Interviewer: The target is a DUF86 domain-containing protein from Thermomicrobia.

Target sequence: MSADRDRRYLQYIREAIGLIERRTRGGRDAFLQDLDVQDAVLWRLQTLAEATGKLSEELNRRHPEIRWRAVPETISGTCQAWVSRDCD

Starting minibinder: MKKKNKKKFIKAFRELLRNFKDAKEAYPDAVDEEDLEEFEEFLEEVEEAEELSRADMLWLQMLALKIFKKMIDVLLKKLDKKDKKKKKKQ

Co-folded model of the target and the binder:
Amino acid sequence: MSADRDRRYLQYIREAIGLIERRTRGGRDAFLQDLDVQDAVLWRLQTLAEATGKLSEELNRRHPEIRWRAVPETISGTCQAWVSRDCD
Amino acid sequence: MKKKNKKKFIKAFRELLRNFKDAKEAYPDAVDEEDLEEFEEFLEEVEEAEELSRADMLWLQMLALKIFKKMIDVLLKKLDKKDKKKKKKQ
């Protein structure tokens, strides 16, 4: 049950990262100049953070040397702070 | 972006870099050395800048996701091995 759910979320996350990579294939300079791509990536990061937050605690405990939640926590925290300018 | 927020983001990404390095030690095939070097080099560039632009923050996150994607591949292979063992026990 949890292993099948984790696999589905991991596959979704991998796919979503691949989509981001395709949208940014033009390189950093092109990315810096394209606000539409930047907005699409930001939205994707938010949905990725939600998906990674749903990964099971069993997965995290089995790989304690890999902080699987560190990636979503970093992404979620930076996206939230960037979107909300009210956090003083 | 405020200097206070930049310092918080840099700290978070430094912790993430440490996590990636720990993962590479535990699972050498899970972390590509070139991807890790690119992430660390860009993080140093961003840390030295006066401000963190939105675009630079997003690019840094994309570099981190590139590393994370390979780690996901390794984890999926481990989950597949467990499924094969469960099927054999039927």

Designer: All structures and binding outcomes here are computed predictions, not measurements.

Interviewer: The first round mutates the binder with Leu75Val and Lys82Gly. In helix 3, Leu75 rests against target Leu10, Leu59, His63 and Trp68, while Lys82 grazes target Arg62. What happens?

Designer: The pair is predicted to be harmless, but without a gain the starting design remains the baseline. Val75 keeps target His63 and Trp68, and Gly82 has no stable partner. Reaching the leucines seems optional.

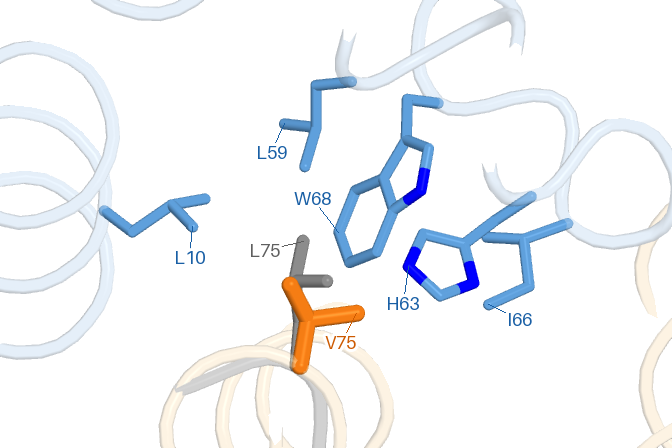
Leu75Val near target Leu10, Leu59, His63 and Trp68, with the old side chain gray, the new one orange and target residues blue. Here and below, any dashes link polar atoms that lie close in one sampled model; some don't hold up in repeat predictions, and the text doesn't count them.

Interviewer: What about Met62Phe, Lys69Ala and Lys78His? Met62 brushes target Ile20 and Thr24. Lys69 lies against target Arg14 and Ile17 and forms a salt bridge with Glu21, while Lys78 touches target His63.

Designer: They rank level with the baseline. Ala69 loses the bridge and His78 its contact, while Phe62 settles against target Ile20, Glu21 and Thr24. The added packing may offset the losses.

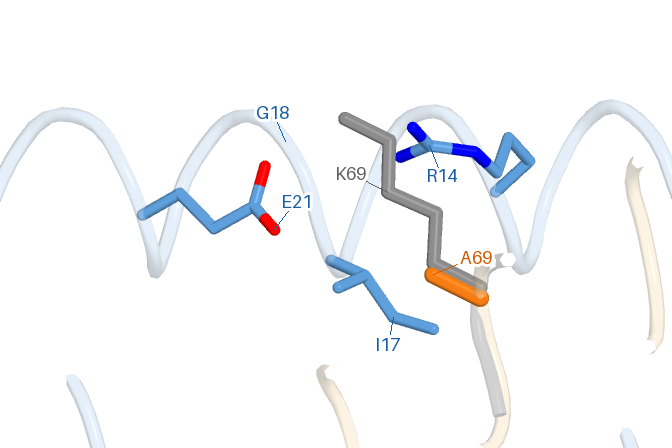
Lys69Ala beside target Arg14, Ile17 and Glu21.

Interviewer: Next come Leu65Phe and Lys69Arg. Leu65 sits among target Ile17, Leu45, Leu48 and Ile75, and Lys69 pairs with target Glu21.

Designer: Both are predicted to be tolerated together. Each keeps its partners, probably because one stays hydrophobic and the other positive.

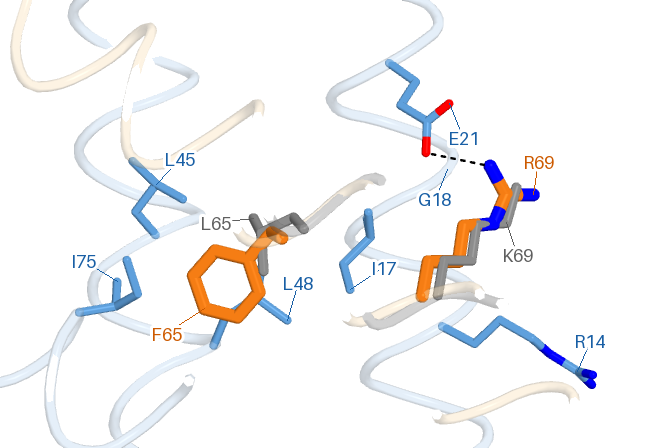
Leu65Phe and Lys69Arg with target Ile17, Glu21, Leu45 and Leu48.

Interviewer: And Phe13His, Phe42Glu and Ile72Leu? Phe13, in helix 1, covers target Thr74 and Thr78. Phe42, in helix 2, leans on target Arg28, and Ile72 meets target Leu10 and Ile13.

Designer: The ranking holds steady. His13 keeps only target Thr74, Glu42 forms a salt bridge with target Arg28, and Leu72 shifts to target Ile13, Arg14 and Trp68. The arginine apparently accepts a ring or an opposite charge.

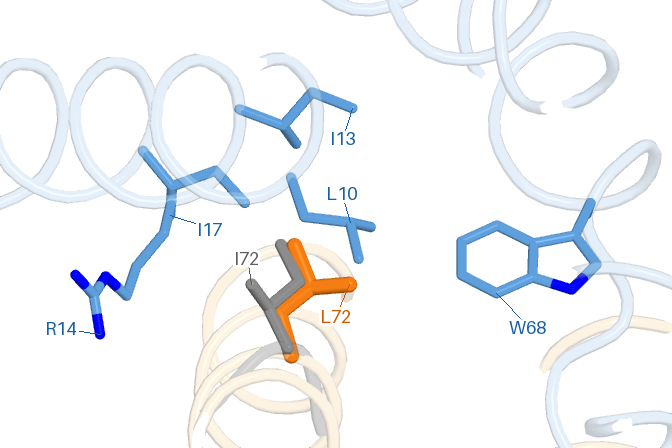
Ile72Leu among target Leu10, Ile13, Arg14 and Trp68.

Interviewer: How do Phe9Tyr, Phe13Val and Arg54Lys fare? Phe9 contacts target Thr78, Ala81 and Trp82, and Phe13 the threonines. Arg54 bridges to target Asp39 and lies against Trp82.

Designer: They are predicted to be harmless. Tyr9 hydrogen-bonds to target Thr78, Val13 hardly reaches the target, and Lys54 loses the bridge. Neither that bridge nor a ring at 13 looks essential.

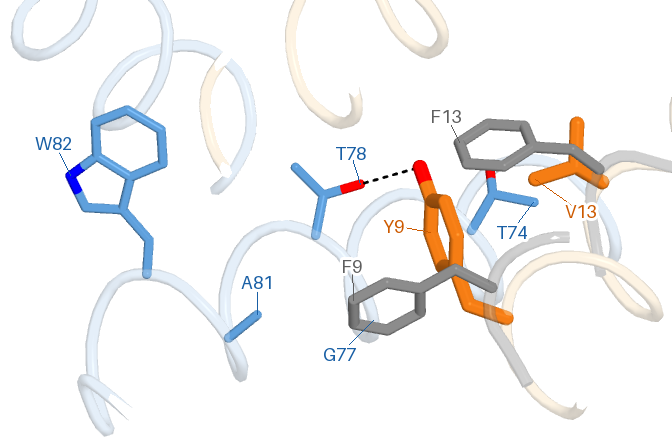
Phe9Tyr and Phe13Val near target Thr74, Thr78, Ala81 and Trp82.

Interviewer: Take Phe9Val, at that same Thr78 patch of the target, with Phe68Leu, whose ring touches target Val71.

Designer: The design is neither superior nor inferior by the score. Val9 retains only target Thr78, while Leu68 adds target Ile17 and Trp68. A flexible aliphatic chain seems adequate at 68.

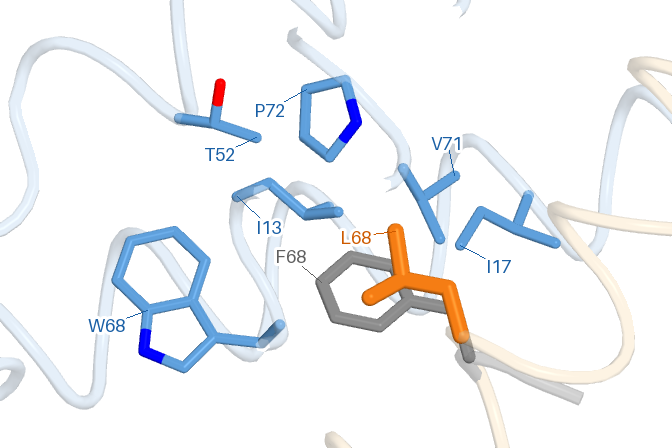
Phe68Leu near target Ile17, Trp68 and Val71.

Interviewer: Now Arg54Phe and Asp80Tyr, replacing the residues that pair with target Asp39 and Arg7, respectively?

Designer: The swaps are predicted to be tolerated. Both salt bridges vanish, but Phe54 lies against target Ala81, Trp82 and Arg85, and Tyr80 against target Arg7. Aromatic packing may substitute for charge pairing.

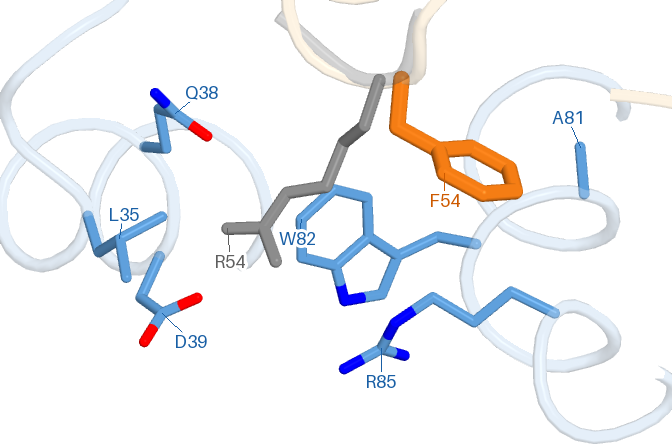
Arg54Phe near target Asp39, Ala81, Trp82 and Arg85.

Interviewer: What of Leu58Trp, Trp59Phe and Leu75Tyr? Leu58 contacts target Phe31, Gln38 and Leu42. Trp59 spans target Thr24, Gly27, Arg28 and Phe31, and Leu75 occupies the patch around target Trp68.

Designer: They rank about the same. Phe59 disengages, but Trp58 takes over target Gly27, Arg28 and Phe31, so one tryptophan plausibly stands in for the other. Tyr75 adds a hydrogen bond to target His63.

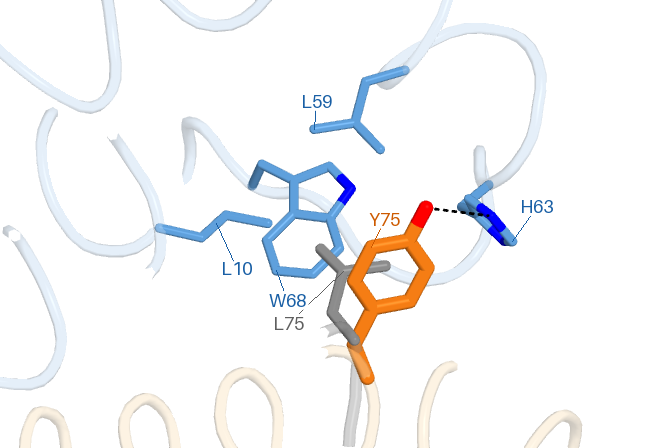
Leu75Tyr with target Leu10, Leu59, His63 and Trp68.

Interviewer: Leu75Val returns at that patch, with Lys89Asn in the binder's tail, which has no lasting target contact.

Designer: The predicted effect is neutral. Val75 touches target Leu10 this time, besides His63 and Trp68, and Asn89 stays free. Such fine contact differences seem to matter little.

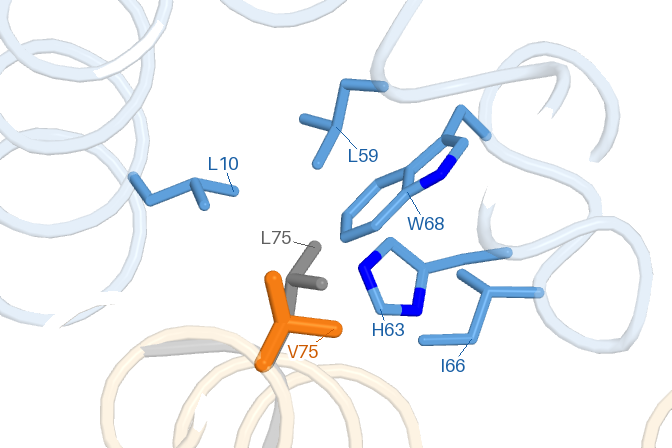
Leu75Val beside target Leu10, His63 and Trp68.

Interviewer: Then Phe42Tyr and Asp83Asn? Phe42 rests on target Arg28, while Asp83 bridges to target Arg7 but sits near the like-charged Asp4.

Designer: They are predicted to be harmless. Tyr42 stays on the arginine, and Asn83 only skims its neighbours. Removing an attraction and a repulsion together may cancel out.

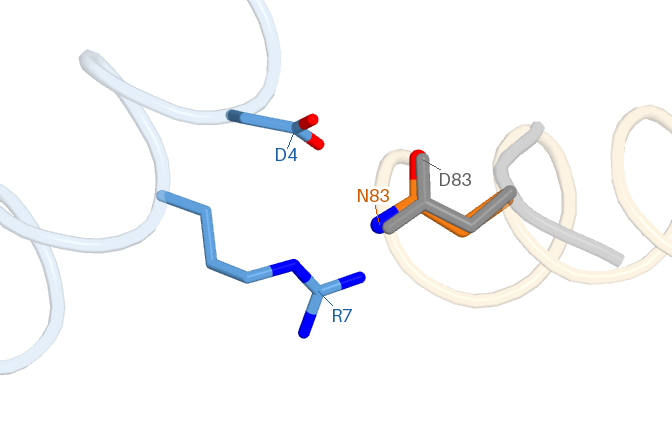
Asp83Asn near target Asp4 and Arg7.

Interviewer: Consider Trp59Tyr and Lys69Met. Trp59 covers the target from Thr24 to Phe31, and Lys69 bridges to target Glu21.

Designer: The combination is predicted to be damaging and is dropped. Tyr59 loses target Thr24 and Gly27, and Met69 loses the bridge. Earlier losses at each position came with possible compensation, from Trp58 or Phe62. Less compensation may explain this result, but neither mutation can be singled out.

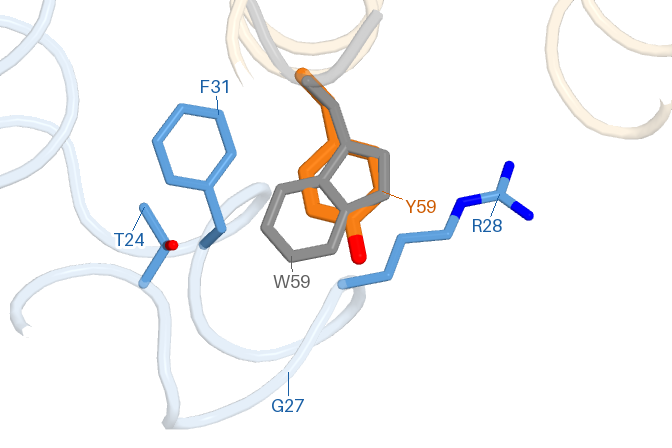
Trp59Tyr beside target Thr24, Gly27, Arg28 and Phe31.

Interviewer: How about Phe9Met, Asn19Leu and Leu58Met? Their present target partners include Trp82, Arg67 and Phe31, respectively.

Designer: The ranking is essentially unchanged. Met9 keeps target Ala81 and Trp82, Leu19 keeps target Arg67, and Met58 adds target Val41. Methionine probably preserves enough hydrophobic coverage.

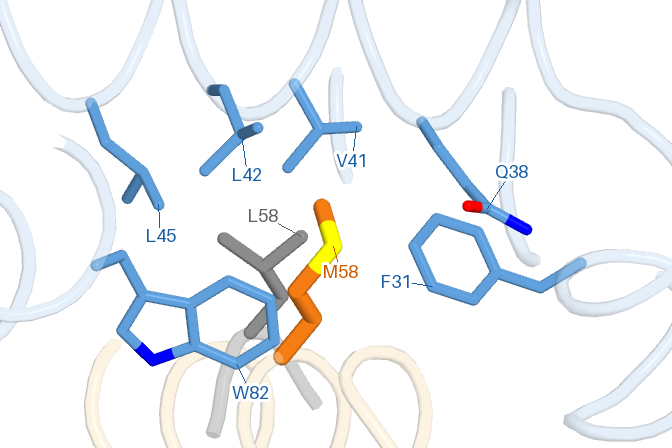
Leu58Met among target Phe31, Gln38, Val41 and Leu42.

Interviewer: And Met1Leu, Phe13Gln and Leu75Trp? Met1 touches target Trp82, Phe13 target Thr74 and Thr78, and Leu75 the target's Trp68 patch.

Designer: All together are predicted to be tolerated. Leu1 keeps its partner, Gln13 makes only glancing contact, and Trp75 gives up target Leu10. Position 75 appears permissive about size.

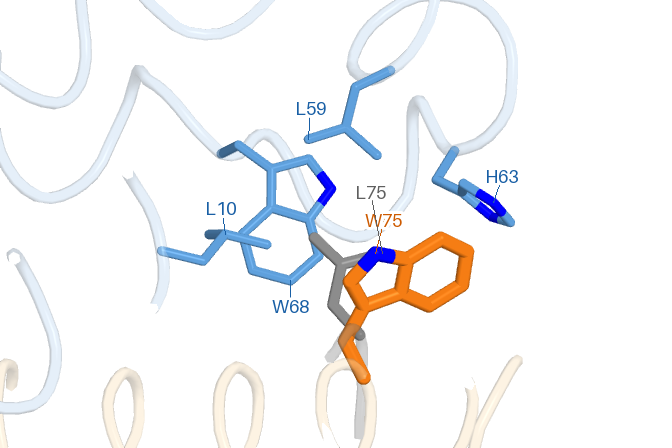
Leu75Trp near target Leu10, Leu59, His63 and Trp68.

Interviewer: Next are Gln61Leu, Met71Val and Leu75Val. Gln61 touches target Leu45 and hydrogen-bonds to Thr78, while Met71 and Leu75 share target Trp68.

Designer: They tie with the baseline, roughly. Leu61 trades the hydrogen bond for packing against target Thr74, Ile75 and Thr78, perhaps an even exchange. Val71 moves to target Ile66, and Val75 keeps only target Trp68.

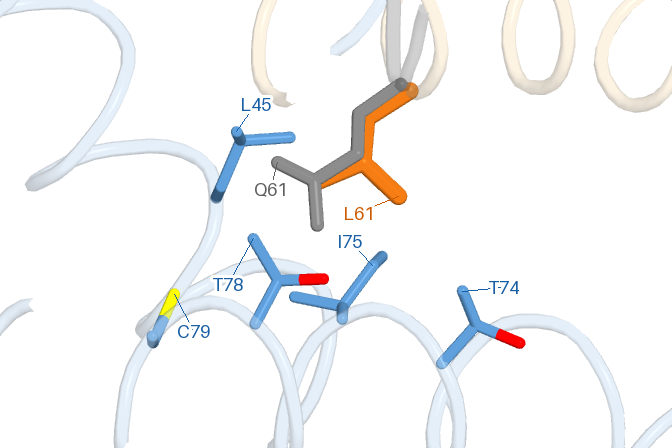
Gln61Leu among target Leu45, Thr74, Ile75 and Thr78.

Interviewer: What happens with Ser53Asn and Leu65His? Ser53, in a loop, grazes target Trp82, and Leu65 fills the hydrophobic site around target Leu45.

Designer: They are predicted to be harmless, so the baseline is still the starting design. Both keep their contacts. Histidine is polar, but its flat ring may pack much as phenylalanine does.

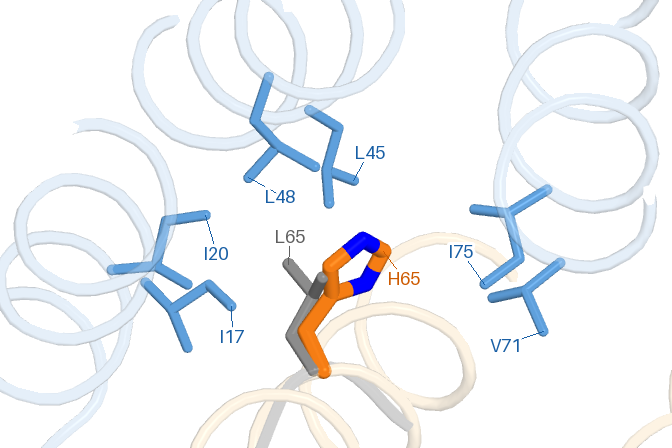
Leu65His among target Ile17, Leu45, Leu48 and Ile75.

Interviewer: Now Phe42Tyr with Val74Trp. Phe42 leans on target Arg28, and Val74, in helix 3, has no consistent target partner.

Designer: This design ranks better and becomes the baseline. Tyr42 stays on the arginine, Trp74 reaches target Ile66, and binder Met62 packs more fully. Tyr42 brought no gain alongside Asp83Asn, so the tryptophan's new hydrophobic contact is a plausible cause, though it is never tested alone.

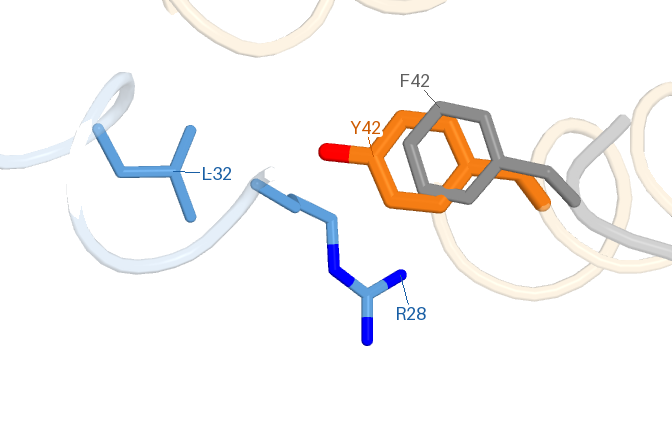
Phe42Tyr near target Arg28 and Leu32.

Interviewer: On that baseline, what about Gln61His, Met62Ile and Lys84Gly? Gln61 meets target Leu45, Ile75 and Thr78. Met62 now contacts target Ile20, Glu21, Thr24 and Val41, and Lys84 has no steady partner.

Designer: The result is superior by the score, and all three carry forward. His61 keeps the same packing and the Thr78 hydrogen bond. Ile62 shifts to target Thr24, Phe31 and Val41, while Gly84 stays free. Less flexible side chains at 61 and 62 may fit more snugly, but the credit cannot be divided.

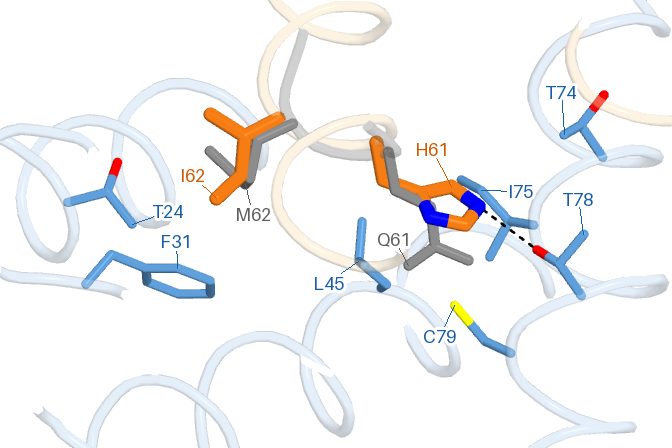
Gln61His and Met62Ile near target Thr24, Phe31, Leu45, Ile75 and Thr78.

Interviewer: Then Lys2Ser, Ala12Leu and Leu75Thr? Lys2 has no stable contact, Ala12 skims target Thr74 and Thr78, and Leu75 touches target Leu10, His63 and Trp68.

Designer: They are predicted to be tolerated, leaving the baseline as it is. Ser2 stays free, Leu12 lies against target Gly77 and Thr78, and Thr75 loses target His63. Even a small polar residue seems acceptable at 75.

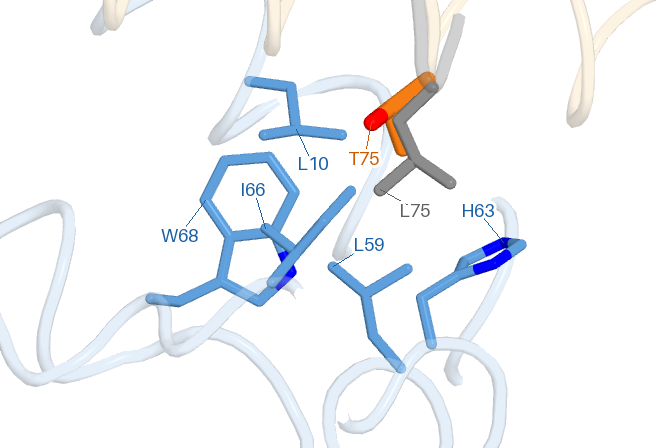
Leu75Thr beside target Leu10, His63 and Trp68.

Interviewer: And Lys2Glu with Leu65Gln? Lys2 remains unengaged, while Leu65 nestles against target Ile17, Leu45 and Leu48.

Designer: This pair is predicted to be harmful and is discarded. Glu2 stays free and Gln65 keeps the same neighbours, so the contacts alone don't explain it. Burying a flexible polar amide there probably costs more than burying histidine's ring, though Glu2 could contribute.

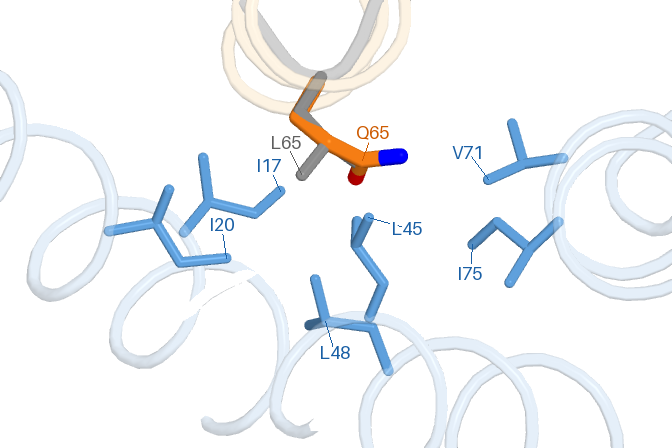
Leu65Gln among target Ile17, Leu45 and Leu48.

Interviewer: Which design is best overall?

Designer: The one carrying Phe42Tyr, Gln61His, Met62Ile, Val74Trp and Lys84Gly. It ranks better than the start, and its interface is predicted with confidence.

Final sequence: MKKKNKKKFIKAFRELLRNFKDAKEAYPDAVDEEDLEEFEEYLEEVEEAEELSRADMLWLHILALKIFKKMIDWLLKKLDKKDGKKKKKQ

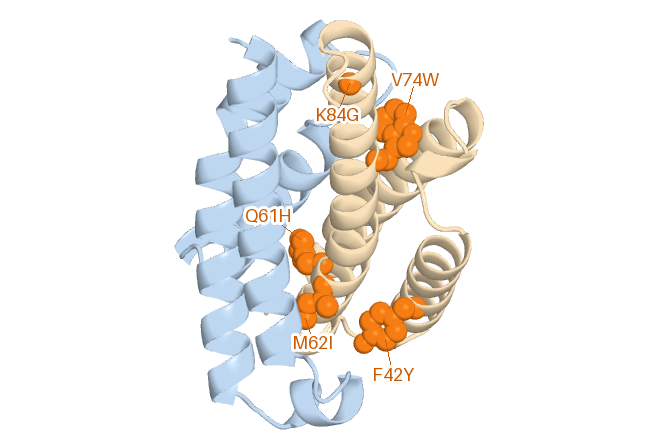
The final complex, with the target pale blue, the binder pale orange and side chains that differ from the start as orange spheres.

Interviewer: So what does this target want from a binder?

Designer: The predictions favor a largely hydrophobic face on binder helix 3. Leu58 and Ile62 cover target Phe31 and its neighbours, Leu65 fills the site at target Ile17, Leu45 and Leu48, and Phe68 and Ile72 continue the strip. The higher-ranking combinations add tryptophan at 74 against target Ile66 and tyrosine at 42 against target Arg28, then isoleucine at 62 and histidine at 61, which packs while hydrogen-bonding to target Thr78.

They also favor keeping a tryptophan over target Gly27, Arg28 and Phe31, and a positive residue at 69 facing target Glu21. Binder positions 9, 13, 54 and 75 accept varied side chains, and the salt bridges to target Asp39 and Arg7 look replaceable. The changes to avoid are shrinking Trp59 while neutralizing Lys69 and, most likely, placing glutamine in the hydrophobic site at 65.